# Side-chain replacements in a minibinder against a DUF4440 domain-containing protein

The starting design is a helical minibinder of 93 residues with no reliably predicted placement on its target, a DUF4440 domain-containing protein from Actinomycetes. Nothing was assayed: all structures and effects on binding are a model's predictions.

Target sequence: MDADELRRIERARLRALVEKDVVAAELVHADDFRLVTPSGLVWSKEEYLGGIANGEIDYRRFEAVSEIEVLADGALAVLRYRSAIEIAVKGNDSAKLDAWHLDVYAVGDDGMWRVRWSQATAIS

Starting binder sequence: MSESEMVRRVARSAREFARLRKRLEAAGVPAEDQRAFIREFARRRGISPEYAEVFLQVFESGGPERLASLSEDAVAANIIMALALHLRRKRRQ

Co-folded model of the target and the binder:
């Protein structure tokens, strides 16, 4: 496990979400993945990636705009960074959000690192 | 009205909704009656019942004071995510 490799995985994960590459996104999200939104709503993997696939979630921008800090211990790693998000309702105008992201990665039984939890805190 | 304009209308109203809730709480209005007042407030602003319910979810989960302190864009982004989840779950039922 290498912190720079986790940084690359996280950046690739965000690109997959923006590009709607559901195949790549499926591989990097754990089956029991949960997303906690800034409003406290919780999404399952199927809900999140289904929303990406059908255009209900349209990320125009989603990228780390700070260094991705990595704290790793054994089979777990926590990534923390500032994100710039631009998101739209299907086919409509977008809204911008700056957020703190705190992502928990875990290594699976197959040795692959996947995001298990993602939580965002909105910055005004 | 487009979905983008509805989301923006809700986001522009967020501070008014926070102030309304604060006054209703101070008056001792029970939570369910507070929701009814906010729904009527939204209806008068041309906000559809479905979007009013999505906003209430965001408002109650995120806390009215926190939502009132965010930019209009940040509130809109939260509404977009909540709407996406709402539509996804509705489709699955």
């Amino acid at each position: 496990m290498d912190a720079d490799e986790l940084r690359r995985i996280e950046r690739a994960r965000l690109r997959a979400l923006v590009e709607k590459d559901v195949v790549a996104a499926e591989l990097v999200h754990a089956d029991d993945f949960r997303l906690v939104t800034p409003s406290g709503l919780v999404w399952s993997k199927e809900e999140y990636l289904g929303g990406i696939a059908n255009g209900e979630i349209d990320y125009r921008r989603f990228e780390a705009v700070s260094e991705i800090e990595v704290l790793a211990d054994g089979a777990l790693a926590v990534l923390r960074y500032r994100s710039a998000i631009e998101i739209a309702v299907k086919g409509n105008d977008s809204a911008k959000l700056d957020a703190w992201h705190l992502d928990v990665y875990a290594v699976g039984d197959d040795g692959m690192w996947r995001v298990r939890w993602s939580q965002a805190t909105a910055i005004s | 009205m487009s979905e983008s304009e509805m989301v923006r209308r809700v986001a522009r109203s967020a501070r008014e909704f926070a102030r309304l809730r604060k006054r209703l709480e101070a008056a001792g209005v029970p939570a369910e009656d507070q929701r009814a007042f906010i729904r009527e407030f939204a209806r008068r602003r041309g906000i559809s019942p479905e979007y009013a319910e999505v906003f209430l979810q965001v408002f109650e989960s995120g806390g009215p004071e926190r939502l009132a302190s965010l930019s209009e864009d940040a509130v809109a982004a939260n509404i977009i995510m909540a709407l996406a989840l709402h539509l996804r779950r509705k489709r699955r039922q």

Each candidate makes one or two replacements in the working design, meaning the best binder so far, and is compared with it. Replacements carry forward only where stated.

(1) Replacing serine 61 with asparagine in helix 3 leaves predicted affinity about the same. Neither version has a dependable placement, so contacts cannot explain the result.

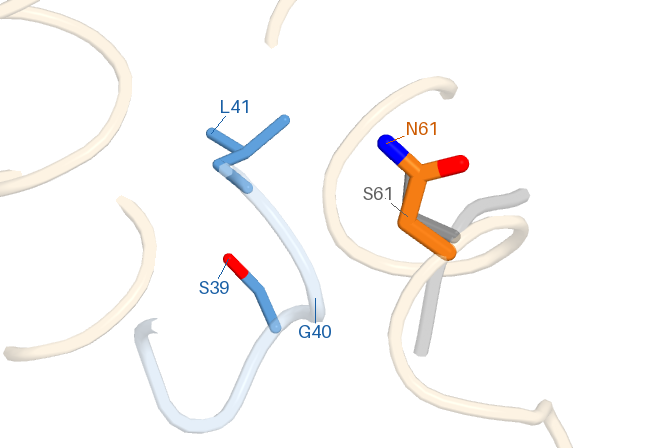
Serine 61 to asparagine, with the old side chain in gray, the new one in orange, and target Ser39, Gly40 and Leu41 in blue. Throughout, dashed lines are the polar contacts of just the one model drawn; only those that persist from model to model count as bonds in the text.

(2) With arginine 88 to tryptophan and arginine 89 to asparagine, both in helix 5, the candidate ranks lower. The pair removes two positive charges, but the placement remains uncertain and neither replacement can be blamed individually.

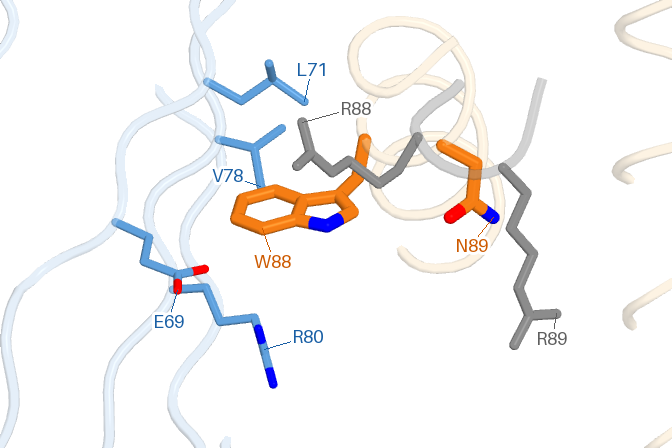
Arginine 88 to tryptophan and arginine 89 to asparagine, with the old binder overlaid on the new pose and target Glu69, Leu71, Val78 and Arg80 drawn.

(3) Changing isoleucine 80 to tyrosine in helix 5 leaves the ranking essentially unchanged. The aromatic ring rests against target Val89, a reasonable nonpolar pairing that brings no evident advantage.

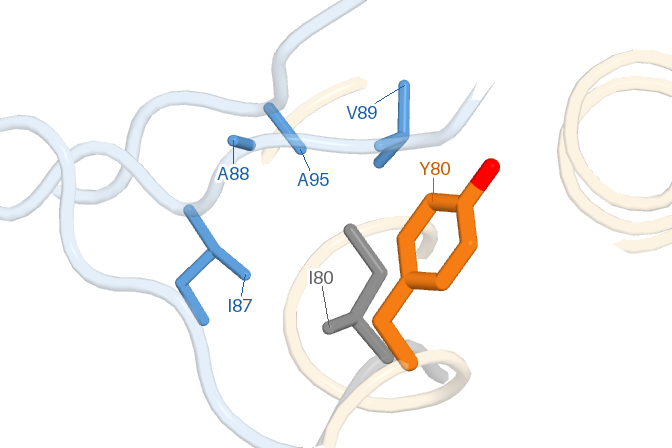
Isoleucine 80 to tyrosine, with target Ile87, Ala88, Val89 and Ala95.

(4) Predicted affinity falls with alanine 84 to lysine in helix 5. A long, charged side chain replaces a methyl group, but neither binder is placed well enough to show why this matters.

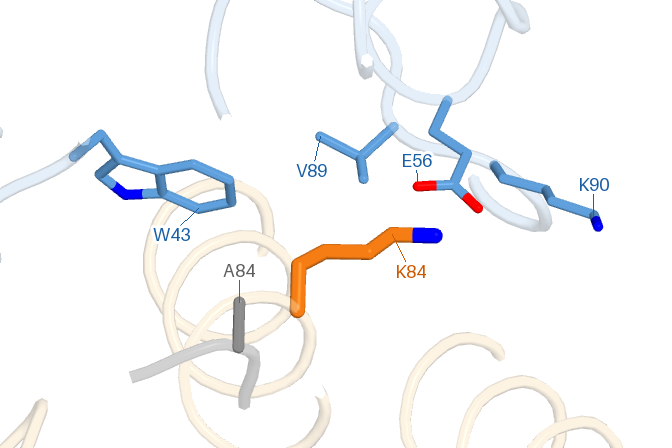
Alanine 84 to lysine, with the old binder superposed on the new pose and target Trp43, Glu56, Val89 and Lys90 shown.

(5) The candidate with arginine 91 to threonine, near the end of helix 5, ranks far higher and becomes the working design. The binder now has a defined placement, yet Thr91 only grazes target Glu56, which hardly explains so large a gain. Removing the arginine's bulk or charge may matter more than adding threonine.

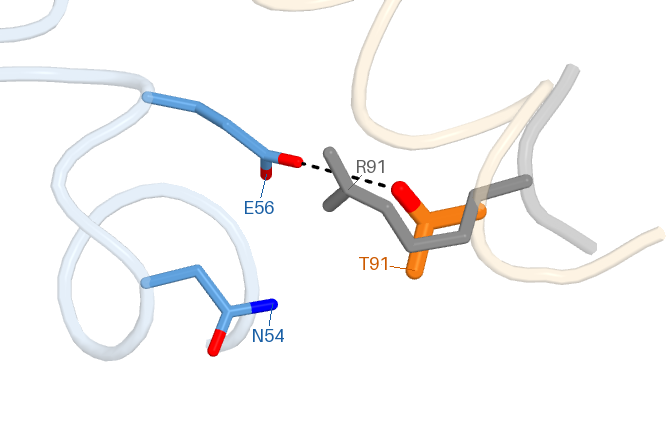
Arginine 91 to threonine, with target Asn54 and Glu56.

(6) Isoleucine 80 to leucine, in helix 5, scores below the working design. Ile80 lies against target Ile87, Ala88 and Val89, whereas Leu80 trades Ala88 for Asn92. Binder Ser4 gains hydrogen bonds to target Asn92 and Asp93, but binder Arg15 loses its bond to the target's Ser94 backbone, and binder Met81 leaves target Trp43. The two isomers are similarly hydrophobic, so the loss probably reflects shape.

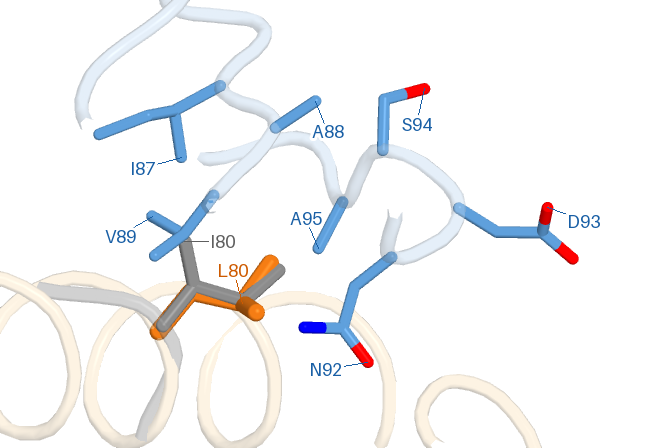
Isoleucine 80 to leucine, with target Ile87 to Val89 and Asn92 to Ala95.

(7) With valine 7 to tyrosine in helix 1, predicted affinity is lower. Tyr7 keeps the valine's contact with target Val89 and also reaches Lys90. Elsewhere, binder Ala11 parts from target Asn92, and binder Met81 exchanges target Trp43 for Pro38. The larger ring may be shifting the binder into a poorer fit.

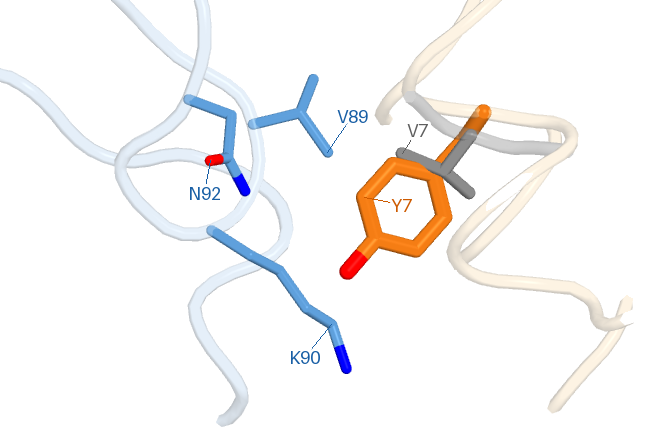
Valine 7 to tyrosine, with target Val89, Lys90 and Asn92.

(8) Glycine 62 to leucine, in helix 3, is expected to give a stronger binder and is carried forward. A backbone-to-backbone hydrogen bond with target Ser39 gives way to packing against that residue, suggesting that a side chain covers this loop usefully. Binder Arg8, Arg15 and Arg92 gain contacts with target Asn92, Ala95 and Glu47, respectively, while others lapse, including binder Ile80 with target Val89. The benefit may therefore be spread across the interface.

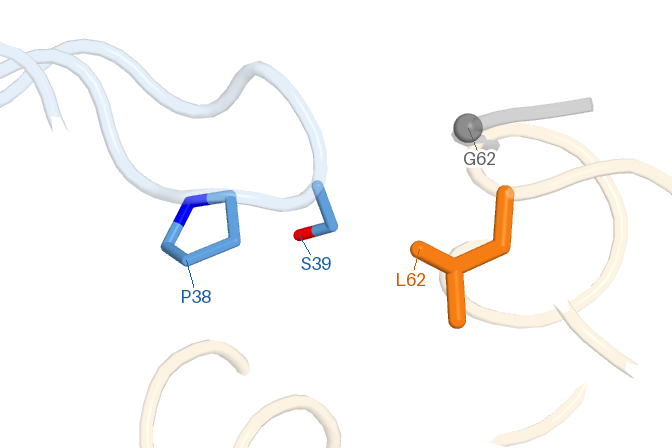
Glycine 62 to leucine, with the old binder overlaid on the new pose and target Pro38 and Ser39 drawn.

(9) This candidate combines arginine 12 to lysine in helix 1 with arginine 89 to glutamate in helix 5, and its predicted affinity falls. Either residue at position 12 only brushes target Asp93. Arg89, however, hydrogen-bonds to the target's Val42 backbone and forms a salt bridge with Glu47. Glu89 loses both and brings a negative charge close to that glutamate. Charge reversal is the likelier cause, though it is not tested alone.

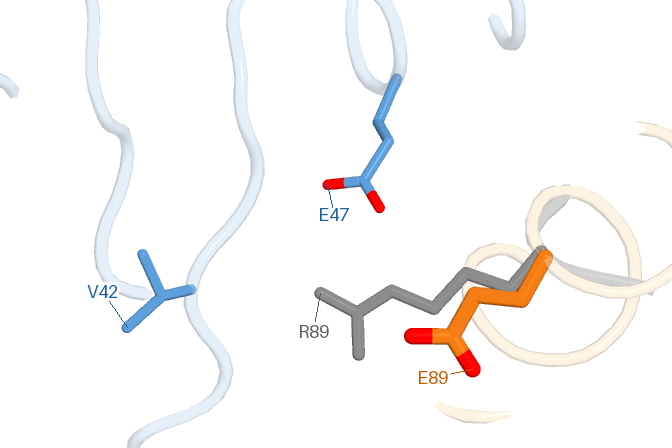
Arginine 89 to glutamate, with target Val42 and Glu47.

(10) Aspartate 73 to glutamate together with isoleucine 80 to leucine, both in helix 5, ranks lower. Asp73 sits against target Ala95 and Lys96 and hydrogen-bonds to the latter's backbone, while Ile80 meets target Ile87, Ala88, Ser94 and Ala95. The candidate adopts a different pose, in which Glu73 just reaches target Val23 and Leu80 has no consistent partner. Leucine was already unfavorable in candidate 6, so the glutamate's share is unclear.

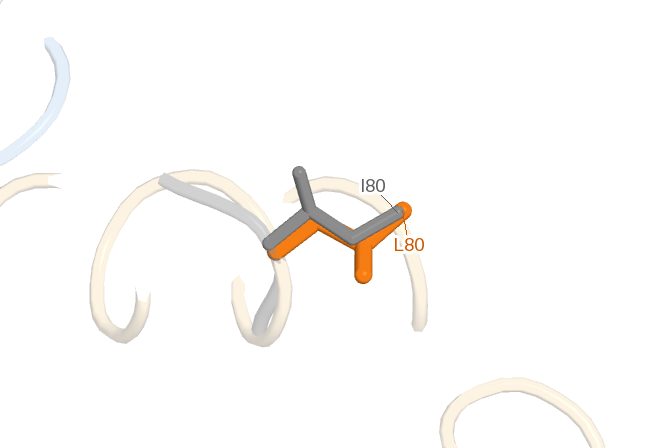
Isoleucine 80 to leucine, with the old binder superposed on the new pose and no target residue near enough to draw.

(11) After arginine 15 to methionine in helix 1, predicted affinity falls sharply. Arg15 hydrogen-bonds to the backbone of target Ser94 and rests on Ala95, whereas Met15 makes no lasting contact. Methionine is long and flexible but has no side-chain hydrogen-bond donor, which suggests that the arginine's polar tip helps hold this target loop.

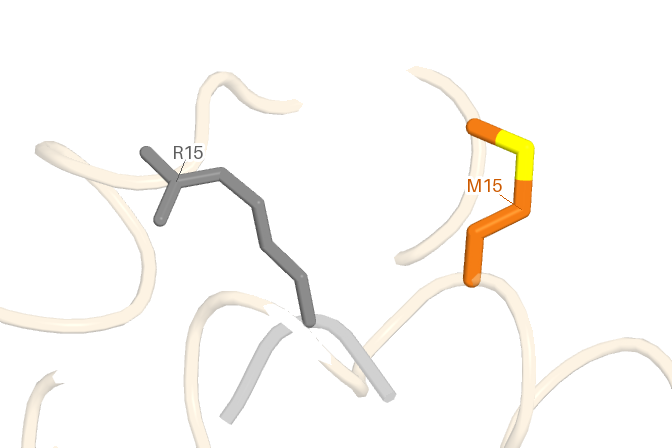
Arginine 15 to methionine, with the old binder overlaid on the new pose and no target residue within drawing range.

(12) Leucine 70 to threonine, in the loop before helix 5, scores about level with the working design. The leucine's packing against target Ala122 disappears, as does the salt bridge from binder Arg92 to target Glu47. Both appear dispensable here.

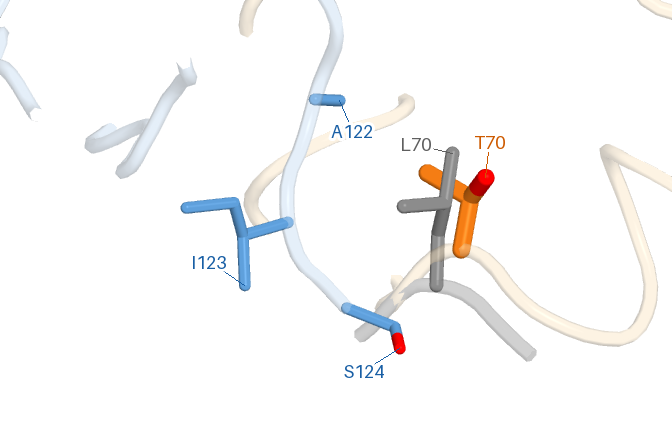
Leucine 70 to threonine, with target Ala122, Ile123 and Ser124.

(13) With arginine 88 to tyrosine in helix 5, the candidate is expected to be a far weaker binder. Arg88 forms a salt bridge with target Glu46 and lies along Glu47, Gly50 and Glu56. Of these, Tyr88 retains only Glu47 and Gly50, and binder Arg92 also loses its salt bridge with target Glu47. A neutral ring seems a poor substitute for positive charge on this acidic patch.

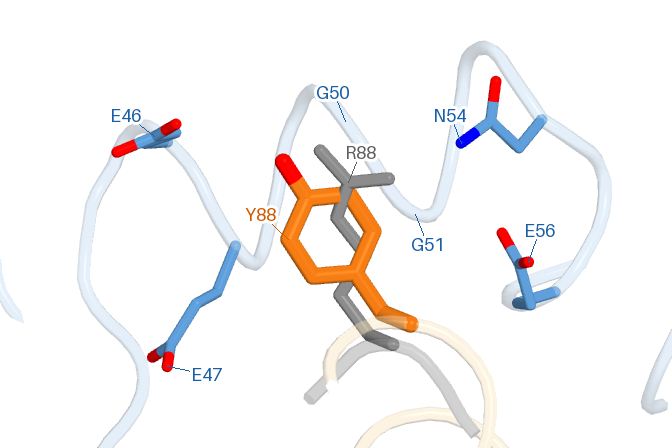
Arginine 88 to tyrosine, with target residues including Glu46, Glu47, Gly50 and Glu56.

(14) When phenylalanine 37 to glutamate in helix 2 is paired with serine 71 to proline in the loop before helix 5, predicted affinity rises, and both enter the working design. Position 37 has no regular target partner in either form. Unlike the serine, Pro71 settles against target Ser124, to which binder Ser69 gains a hydrogen bond. Proline may stiffen the loop in a useful shape, but its effect cannot be separated from that of Glu37.

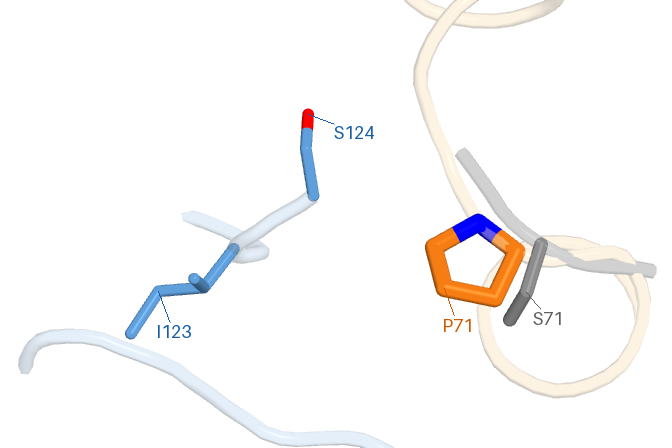
Serine 71 to proline, with target Ile123 and Ser124.

(15) Alanine 77 to phenylalanine, in helix 5, scores below the working design. Ala77 touches only target Ala95, while the ring also reaches Ile85, Ile87, Lys96 and Leu97. Meanwhile, binder Ser69 loses its hydrogen bond to target Ser124, and binder Arg15 and Asp73 lose their packing against target Ala95 and Lys96, respectively. The added bulk plausibly disrupts more than it contributes.

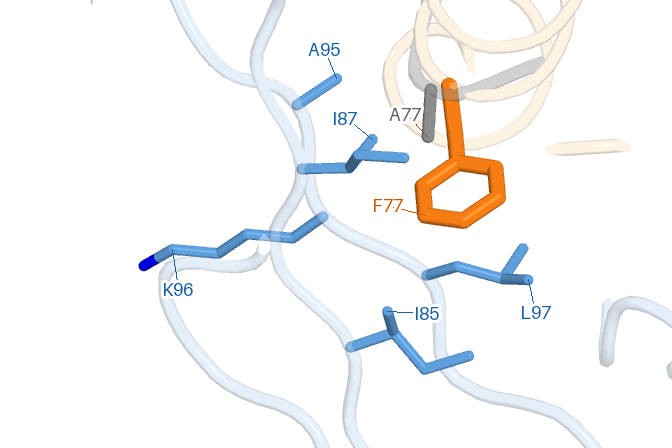
Alanine 77 to phenylalanine, with target Ile85, Ile87, Ala95, Lys96 and Leu97.

(16) The candidate carrying leucine 83 to aspartate and leucine 85 to phenylalanine, both in helix 5, ranks far lower. Asp83 gives up the leucine's contact with target Val89, while Phe85 keeps target Leu41 and Trp43 and adds Val42. Binder Ile80 also separates from target Ile87 and Ser94. Placing a charge at a hydrophobic contact is a likely cost, although the larger ring could also unseat the helix.

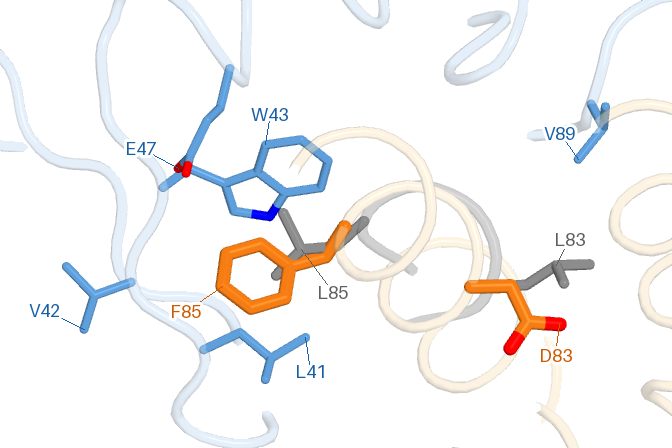
Leucine 83 to aspartate and leucine 85 to phenylalanine, with target Leu41, Val42, Trp43, Glu47 and Val89.

(17) With arginine 15 to asparagine in helix 1, predicted affinity is lower. The hydrogen bond to the target's Ser94 backbone and the contact with Ala95 both vanish. Asparagine can donate a hydrogen bond but is probably too short. Taken with the methionine result, this suggests that the position needs both reach and a donor.

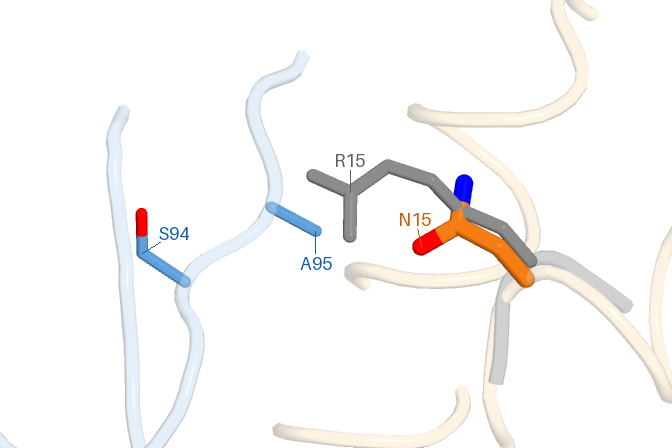
Arginine 15 to asparagine, with target Ser94 and Ala95.

The best design overall is candidate 14, which carries phenylalanine 37 to glutamate, glycine 62 to leucine, serine 71 to proline and arginine 91 to threonine. It ranks far higher than the starting design, and its interface is predicted with confidence.

Final binder sequence: MSESEMVRRVARSAREFARLRKRLEAAGVPAEDQRAEIREFARRRGISPEYAEVFLQVFESLGPERLASLPEDAVAANIIMALALHLRRKTRQ

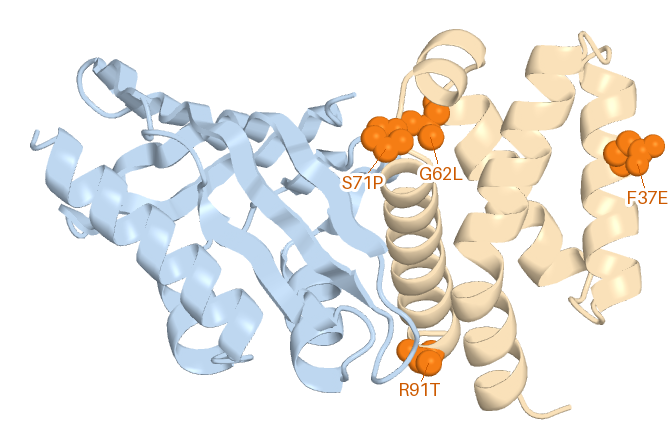
The whole final complex, with the target in pale blue, the binder in pale orange and side chains that differ from the start as orange spheres.

Against this target, the predictions favor a binder whose helix 5 presents a fitted hydrophobic face followed by positive charge. Binder Ile80, Met81 and Leu83 cover target Ile87 to Val89, Ala84 and Leu85 meet target Trp43, and a small Ala77 suits target Ala95. Binder Arg88, Arg89 and Arg92 form salt bridges with target Glu56, Glu47 and Glu46, respectively, in the final model. Binder Arg15 and Asp73 add hydrogen bonds to the target backbone, with a long donor preferred at position 15.

The predictions also favor threonine over arginine at binder position 91, leucine at 62 against target Ser39, and Pro71 together with Glu37. They disfavor aromatic bulk at binder positions 7, 77 and 88, leucine at 80, and methionine or asparagine at 15. Acidic residues at 83 and 89 also look best avoided, although that evidence comes only from paired replacements.